Mutations in a minibinder against a Mov34/MPN/PAD-1 family protein

A loop tryptophan, followed directly by a proline, was the most distinctive residue of the site examined here. The target was a Mov34/MPN/PAD-1 family protein from Planctomycetes bacterium Pla163, possibly a single domain of it, and the binder was an 88-residue miniprotein. All structures and binding effects described below were predicted by computation, and none was measured.

Target sequence: MDNRTVQIEIDPDQLARAIERSAAELPNEACGLLLGTDHGDGRVVVERVEPTRNATREPAADTFEVHPEDFVRLDGLARELGLDVVGVWHSHPDSAAIPSRTDTERAWPGWSYLIVGRAAHSDVHARSWRLDATARFAEERLLAPRGAVAVAS

Starting binder sequence: LDREEVRRLRRNLERSFREFVELSKFGSLSRRNRARIIAALLQQALYVLAHVETEEEREDLRRIAKEIFRVGREEFGGEIPELRRLAR

The predicted pose of the binder on its target:
Amino acid sequence: MDNRTVQIEIDPDQLARAIERSAAELPNEACGLLLGTDHGDGRVVVERVEPTRNATREPAADTFEVHPEDFVRLDGLARELGLDVVGVWHSHPDSAAIPSRTDTERAWPGWSYLIVGRAAHSDVHARSWRLDATARFAEERLLAPRGAVAVAS
Amino acid sequence: LDREEVRRLRRNLERSFREFVELSKFGSLSRRNRARIIAALLQQALYVLAHVETEEEREDLRRIAKEIFRVGREEFGGEIPELRRLAR
């Protein structure tokens, strides 16, 4: 396996949880955690997409903060399930699923960043990103988690 | 690297590490998570150290890198450098 593009596998039902929460939180950003396994060879498998409270104090549509109590709870849940926190997700209530300068400046290296974009109310899509060694986002290939992913490539 | 890119990378590194330390104070990060984040932070610091040209910038980055390394060493007994190679 070469080290080209990181592949991130997320079940559509789990991805739908982020999309549903993002709609419920409009016009504010929604956020949460990704629980799964980072295999270290360019393959990330997300088994749970979990919403969290957004702890941002300002009513800002362009930033988010995972509530610390929710982080602690979900990190514990991941450990009980034999999983890890492998990343975060958040929504862009009125823009595409492309990281902003703020997203890039605030991101942690070593995690996947799933963004649910909503450039228009009916235009909902998700893309996933990860910081490279120069602290710039590179897109991850978002895939369904079945055997077809491994065969079709 | 030009001076603006060095400042950007330094700011990102300082902020990421500060946030990591704050979150860790609440006991919220698993050992595996901490190892992964520390390895990534150290890799970033070493990349920037290899490319800065002034001794002032280098000293600032060394201080940050030493603190990241100290945290990693206290928790993982030196595993972090090996994790950097394996993360490739």

The starting binder could not be placed on the target with confidence. Each design was made from, and compared with, the best sequence up to that point, called the parent.

Design 1. The mutation p.Ser16Thr, in the binder's first helix, was predicted to improve binding. The complex now had a defined pose, with Thr16 resting against the target's Trp108 and Pro109. Threonine keeps the hydroxyl of serine and adds a methyl group, which probably offered these two rings a small nonpolar surface to meet. This design became the parent.

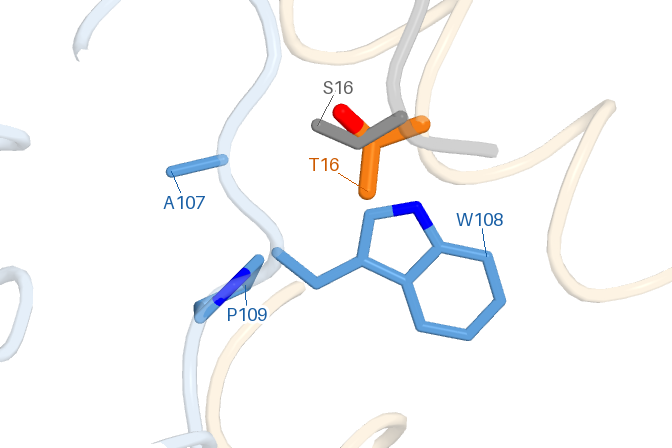
The p.Ser16Thr mutation beside target Ala107, Trp108 and Pro109, with the old side chain in gray, the new one in orange and target residues in blue. Each close-up shows one of several predicted models, with close polar atoms joined by dashes; the text counts only contacts that most of the models share.

Design 2. With p.Ser30Tyr, in the loop after the first helix, the modelled interaction got weaker. Ser30 had formed a hydrogen bond with the target's Asp84, whereas the tyrosine variant had no reliable placement. A large ring may have been hard to accommodate where a short hydroxyl side chain had reached the carboxylate. The parent was kept.

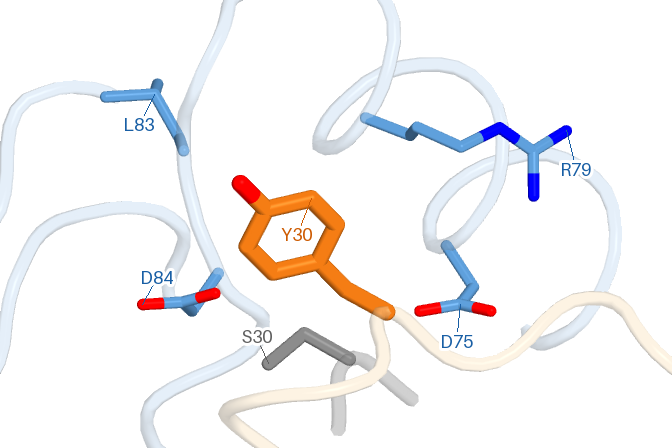
The p.Ser30Tyr mutation with target Asp75, Arg79, Leu83 and Asp84.

Design 3. The first-helix pair p.Arg8Ala/p.Phe20Asn underperformed by a wide margin in silico and was discarded. In the parent, Arg8 lay near the target's similarly charged Arg101, and Phe20 leaned on the target's Trp108. The variant's pose was uncertain. Loss of the aromatic contact was a plausible cause, but the two mutations could not be judged separately.

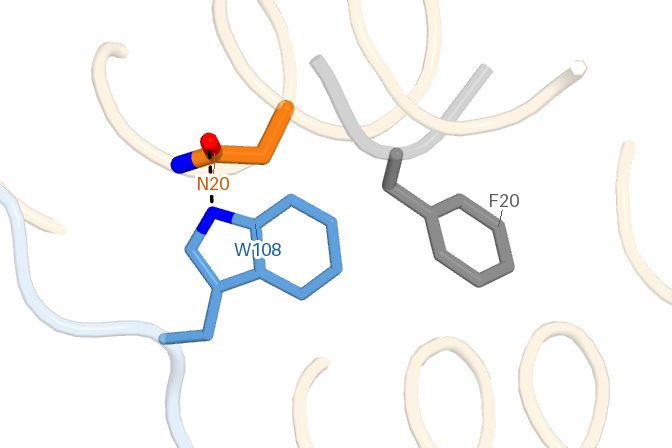
The p.Phe20Asn mutation with target Trp108.

Design 4. Combining p.Thr16Met/p.Leu29Met, in the first helix and the following loop, gave what was expected to be a weaker binder. Thr16 had contacted the target's Trp108 and Pro109, while Leu29 had sat against its Phe71 and Trp111 and made a backbone hydrogen bond to its Asp75. No dependable pose emerged with the methionines. Their longer, flexible chains may have fitted less well than the branched residues, though either could have been responsible. Neither was retained.

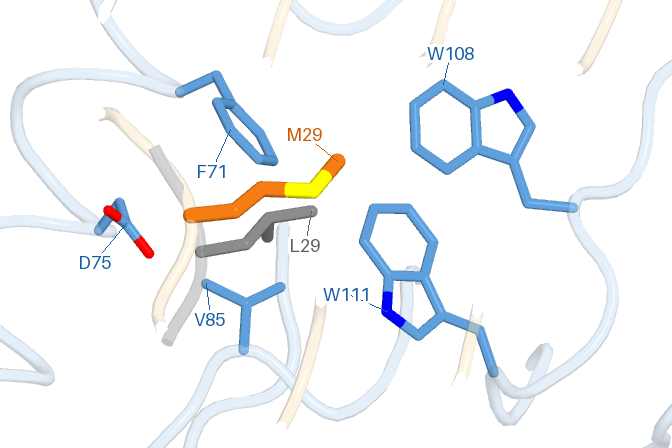
The p.Leu29Met mutation with target Phe71, Asp75, Val85, Trp108 and Trp111.

Design 5. The second-helix pair p.Asn33Phe/p.Gln43Glu was superior by the score. Asn33 had hydrogen-bonded to the target's Asp84, Trp111 and Val85 backbone; Phe33 instead nestled among its Phe71, Val85, Trp108 and Trp111. Position 43 stayed peripheral, grazing target Ala133 before and Met1 after. Binder Arg8 gained hydrogen bonds to the backbone of target Thr134 and Ala135, while binder Leu29 and Ser30 lost theirs to Asp75 and Asp84. Filling an aromatic pocket seemed the likelier source of the gain, although neither mutation was tested alone. Both were carried forward.

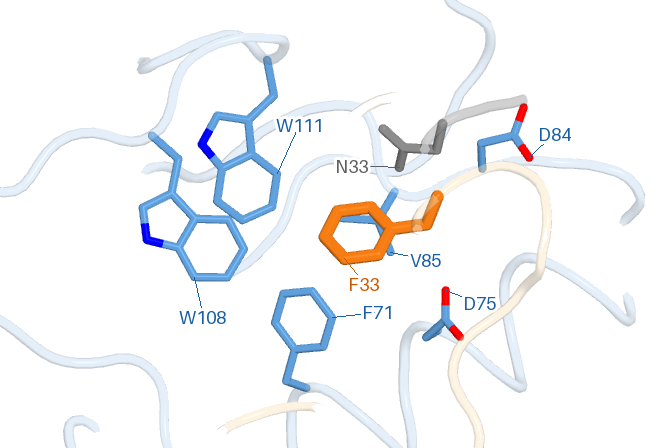
The p.Asn33Phe mutation with target Phe71, Asp75, Asp84, Val85, Trp108 and Trp111.

Design 6. Predicted binding was about the same after p.Tyr47Phe, in the second helix. Both rings lay against the target's Ala133 and Thr134, which suggested that the hydroxyl contributed little. Binder Gln44 lost contact with target Pro109 at no evident cost. The parent remained in place.

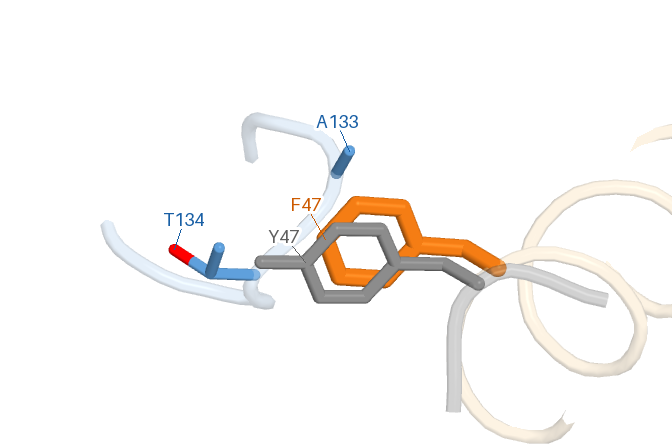
The p.Tyr47Phe mutation with target Ala133 and Thr134.

Design 7. In the same helix, p.Arg36Ala was predicted to impair binding and was not adopted. Arg36 had formed a salt bridge with the target's Asp84 and a hydrogen bond to the backbone of its Val85. Alanine made no lasting contact, and binder Phe33 also parted from Val85. A long, positively charged side chain appeared to suit this acidic border of the pocket.

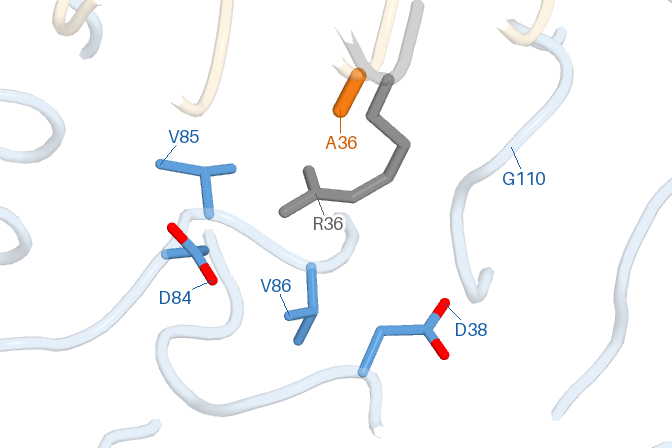
The p.Arg36Ala mutation with target Asp38, Asp84, Val85, Val86 and Gly110.

Design 8. The first-helix mutation p.Phe20His was inferior by the score. Histidine still lay against the target's Trp108, as phenylalanine had, so the contacts alone did not account for the decline. The smaller, more polar ring was probably a poorer partner for the indole, in keeping with the result for the pair containing Asn20. Phe20 was retained.

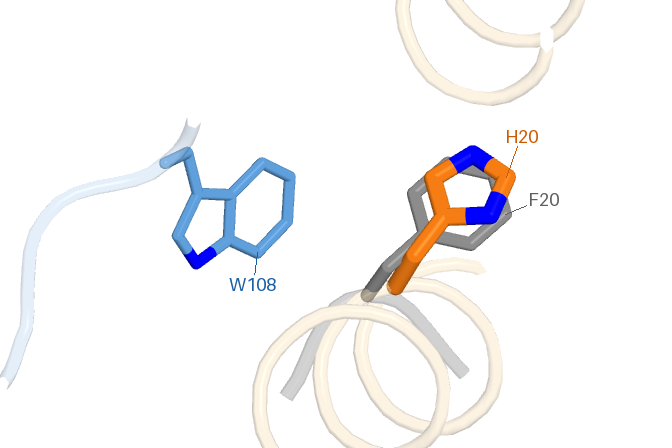
The p.Phe20His mutation with target Trp108.

Design 9. Introducing p.Gln44Phe into the second helix made the modelled interaction much weaker. Gln44 had rested on the target's Pro109, but the phenylalanine variant could not be positioned reliably. A broad, rigid ring may have crowded a space that a flexible chain could follow. The mutation was dropped.

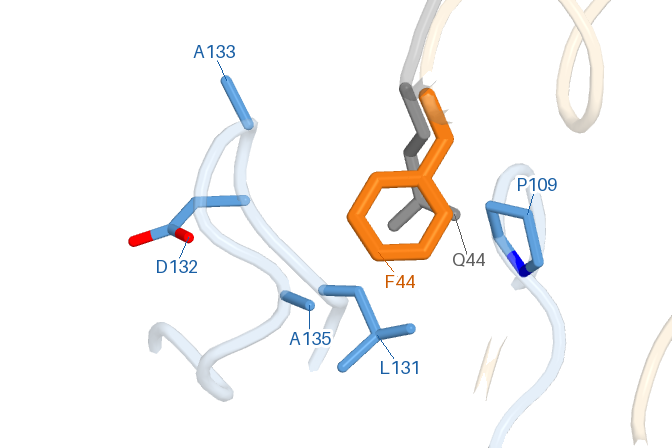
The p.Gln44Phe mutation with target Pro109, Leu131, Asp132, Ala133 and Ala135.

Design 10. The p.Phe33Glu variant, also in the second helix, underperformed in silico. Glutamate gave up the contacts with the target's Phe71, Trp108 and Trp111 and, despite a hydrogen bond to the Val85 backbone, brought a negative charge near its Asp75 and Asp84. The salt bridge from binder Glu19 to target Arg106 also disappeared, as did the contacts of binder Leu23 and Phe26 with target Pro68. Both charge repulsion and lost aromatic packing probably contributed. Phe33 stayed.

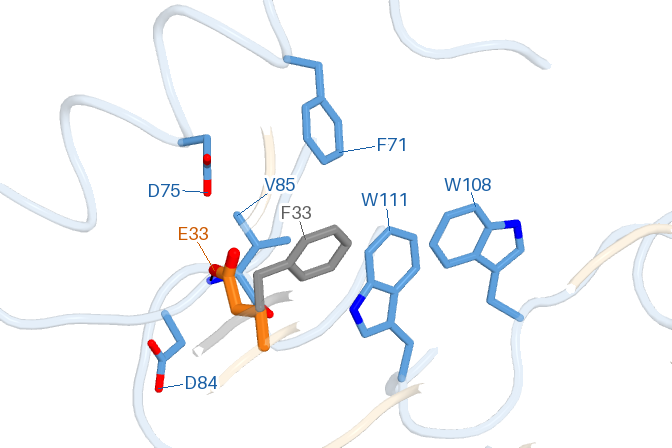
The p.Phe33Glu mutation with target Phe71, Asp75, Asp84, Val85, Trp108 and Trp111.

Design 11. The loop mutation p.Leu29Asp was expected to yield a far weaker binder. Leu29 had covered the target's Phe71, and with aspartate no trustworthy pose was found. The exchange removed a hydrophobic partner for that ring and may have put a carboxylate close to the target's Asp75. The parent was unchanged.

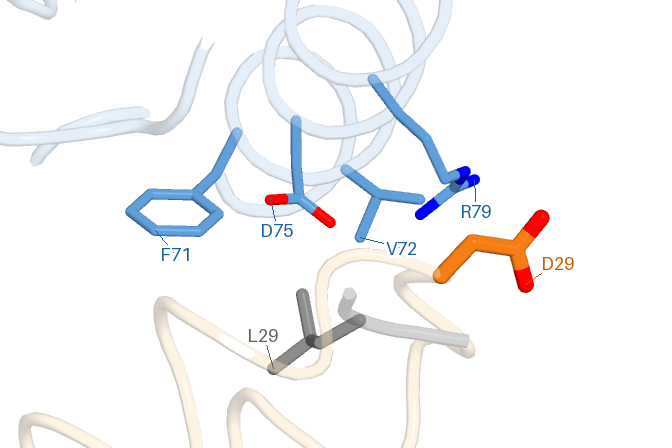
The p.Leu29Asp variant laid onto the parent's pose, with target Phe71, Val72, Asp75 and Arg79.

Design 12. Shortening a second-helix side chain through p.Ile37Ala left the score essentially level. Ile37 had pressed against the target's Trp108, which alanine only brushed. Binder Leu23 also left Trp108, and binder Arg36 lost its salt bridge to target Asp84. The contacts did not explain why these losses were tolerated, but neither the bulk of Ile37 nor that particular salt bridge seemed indispensable. The mutation was not kept.

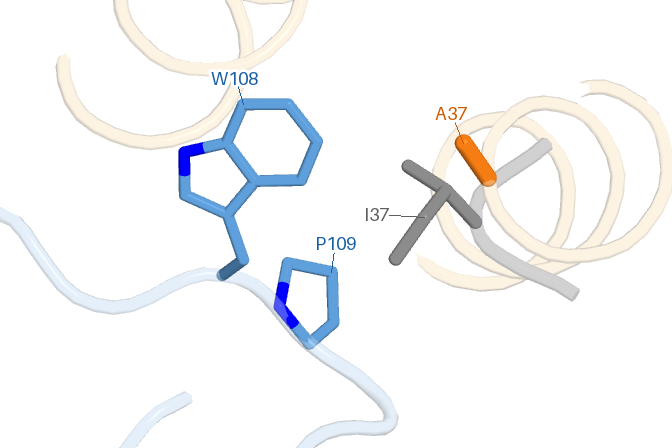
The p.Ile37Ala mutation with target Trp108 and Pro109.

Design 13. The charge reversal p.Lys25Glu, in the first helix, outperformed the parent in silico. Neither lysine nor glutamate touched the target consistently. Nearby, however, binder Phe26 gained contacts with target Glu69 and Val72, and binder Leu29 with target Asp75. The effect was presumably indirect, perhaps a shift in how the end of the helix was seated. This design became the parent.

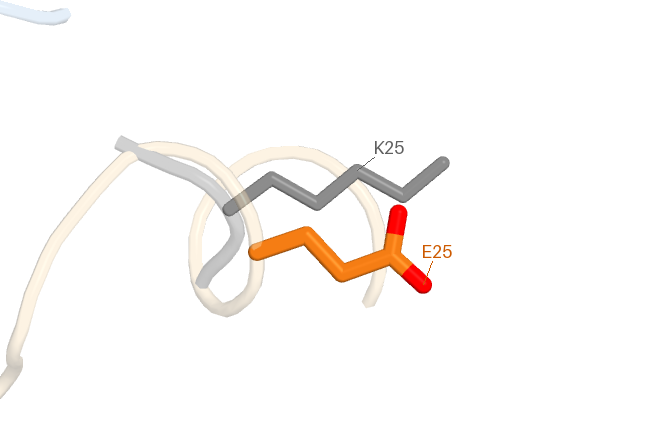
The p.Lys25Glu mutation, with no target residue close enough to be drawn.

Design 14. With p.Leu9Ala, early in the first helix, the modelled interaction got stronger. Leu9 had contacted the target's Thr134 and Ala135, whereas Ala9 reached only Thr134. Binder Leu1 now met Thr134 too, and binder Arg8 exchanged its hydrogen bond to the Ala135 backbone for one to Thr134 and packing against Ala135. Farther away, binder Phe33 lost contact with target Trp108, and binder Arg36 its bond to the target's Val85 backbone. The smaller side chain may have let the helix settle more closely against the target. The mutation was carried forward.

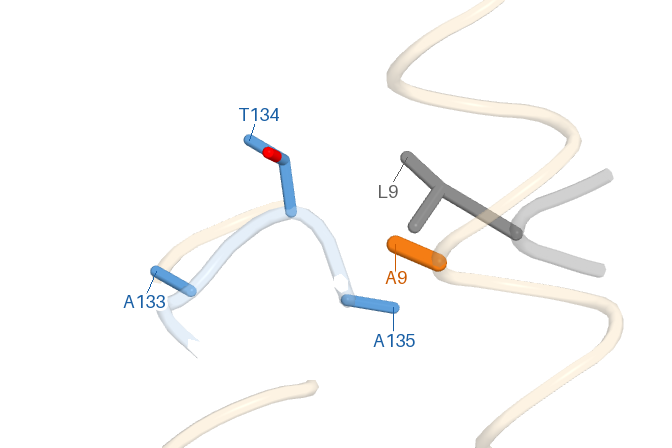
The p.Leu9Ala mutation with target Ala133, Thr134 and Ala135.

Design 15. In the loop between the first two helices, p.Ser28Pro had no appreciable effect on predicted binding. Serine and proline both merely skirted the target's Val72 and Asp75. The loop apparently accepted a more constrained backbone at this marginal position, and the parent was retained.

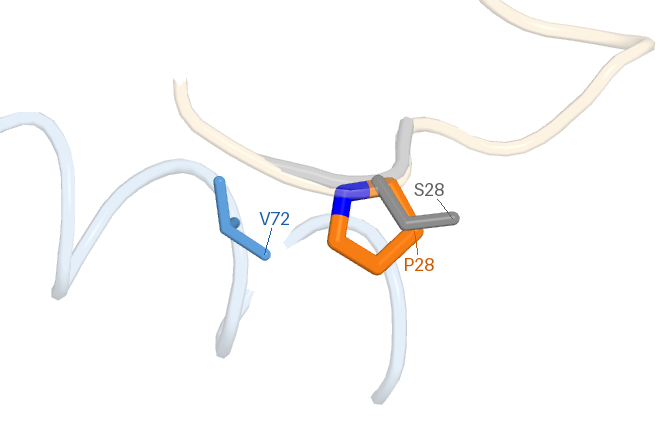
The p.Ser28Pro mutation with target Val72.

Design 16. The second-helix variant p.Gln44Met performed on a par with the parent in silico. Methionine kept the glutamine's contact with the target's Pro109 and extended to its Ala133 and Ala135, while binder Phe33 regained target Trp108. The added contacts brought no clear advantage. Taken with the phenylalanine result, this suggested that a slender, flexible shape mattered more here than polarity. Gln44 was kept.

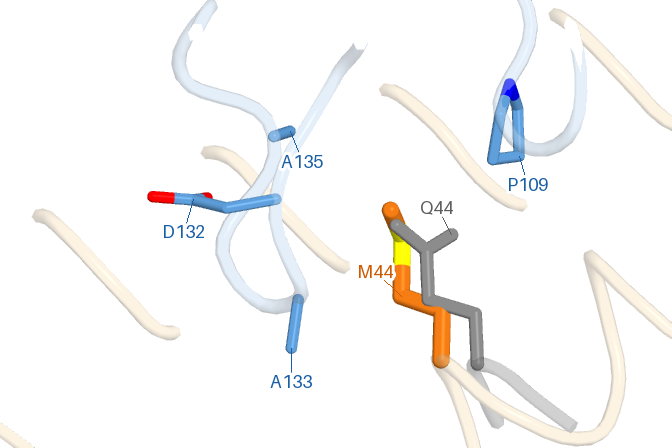
The p.Gln44Met mutation with target Pro109, Asp132, Ala133 and Ala135.

Design 17. The loop mutation p.Leu29Thr was predicted to impair binding severely. Leu29 had lain against the target's Phe71 and Asp75, but threonine held no stable contact. Distant interactions were lost as well, including binder Arg8 with target Arg136 and the salt bridge from binder Glu19 to target Arg106. Like aspartate, threonine was probably too short and polar to anchor the loop. It was rejected.

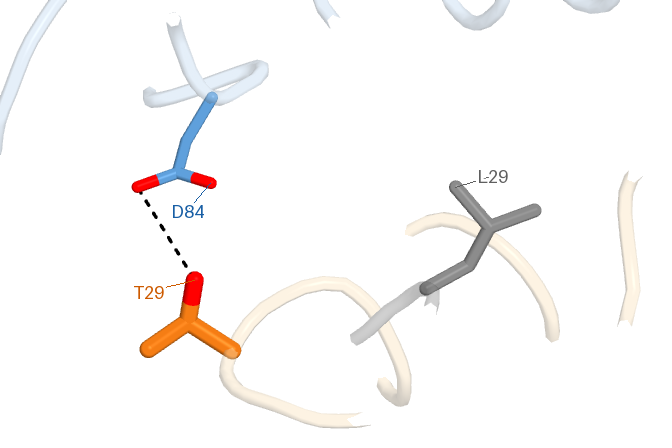
The p.Leu29Thr mutation, with the parent binder laid onto the new pose and target Asp84 drawn.

Design 18. The pair p.Ser28Pro/p.Ala40Pro, in the loop and the second helix, was far inferior by the score. Position 28 remained marginal, while Pro40 pressed on the target's Pro109 and Gly110, which Ala40 had only skimmed. Binder Gln44 lost target Pro109, and binder Leu1 and Arg8 each lost an interaction with target Thr134. Because Pro28 alone had been neutral in the same parent, the decline pointed to Pro40. Lacking a backbone amide hydrogen, it probably distorted the helix. The pair was discarded.

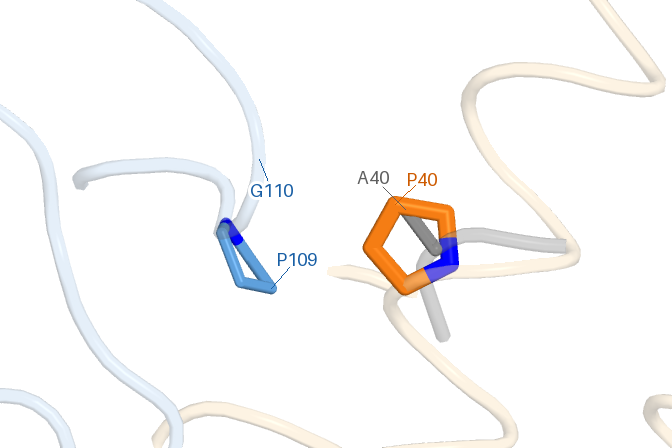
The p.Ala40Pro mutation with target Pro109 and Gly110.

Design 14 was the best overall. It carried p.Leu9Ala/p.Ser16Thr/p.Lys25Glu/p.Asn33Phe/p.Gln43Glu, had a confidently modelled interface and was expected to be a much stronger binder than the starting sequence.

Final binder sequence: LDREEVRRARRNLERTFREFVELSEFGSLSRRFRARIIAALLEQALYVLAHVETEEEREDLRRIAKEIFRVGREEFGGEIPELRRLAR

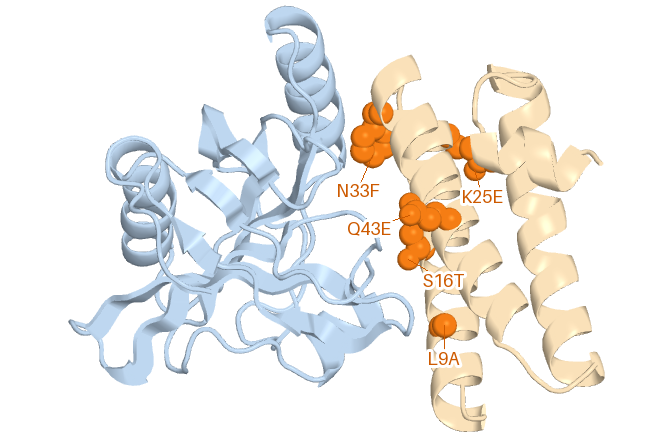
The final complex, with the target in pale blue, the binder in pale orange and side chains that differ from the start as orange spheres.

The predictions favored a binder that covered the target's hydrophobic patch of Phe71, Trp108, Pro109 and Trp111. On the binder, this meant a compact threonine at position 16 against Trp108 and Pro109, phenylalanine at 20 against Trp108, leucine at 29 against Phe71, and phenylalanine at 33 among Phe71, Val85 and Trp111. Binder Leu23 and Phe26 extended the cover to target Pro68, although they were never varied.

Around that patch, the models favored polar partners for the target's acidic residues: a small serine at binder position 30, finally hydrogen-bonded to Asp75, and arginine at 36 beside Asp84. The final model also held salt bridges from binder Arg32 to target Asp84 and from binder Glu19 to target Arg106, neither tested directly. Near the target's Thr134, alanine was preferred to leucine at binder position 9, next to the hydrogen-bonding Arg8. Glutamate was preferred to lysine at 25 despite lying outside the interface.

The computed results argued against short polar residues at binder position 29, a negative charge at 33, a more polar ring at 20, bulky aromatics at 30 or 44, alanine at 36 and proline within the helix at 40. Proline at 28, alanine at 37, methionine at 44 and phenylalanine at 47 were each tolerated, with no predicted gain in binding.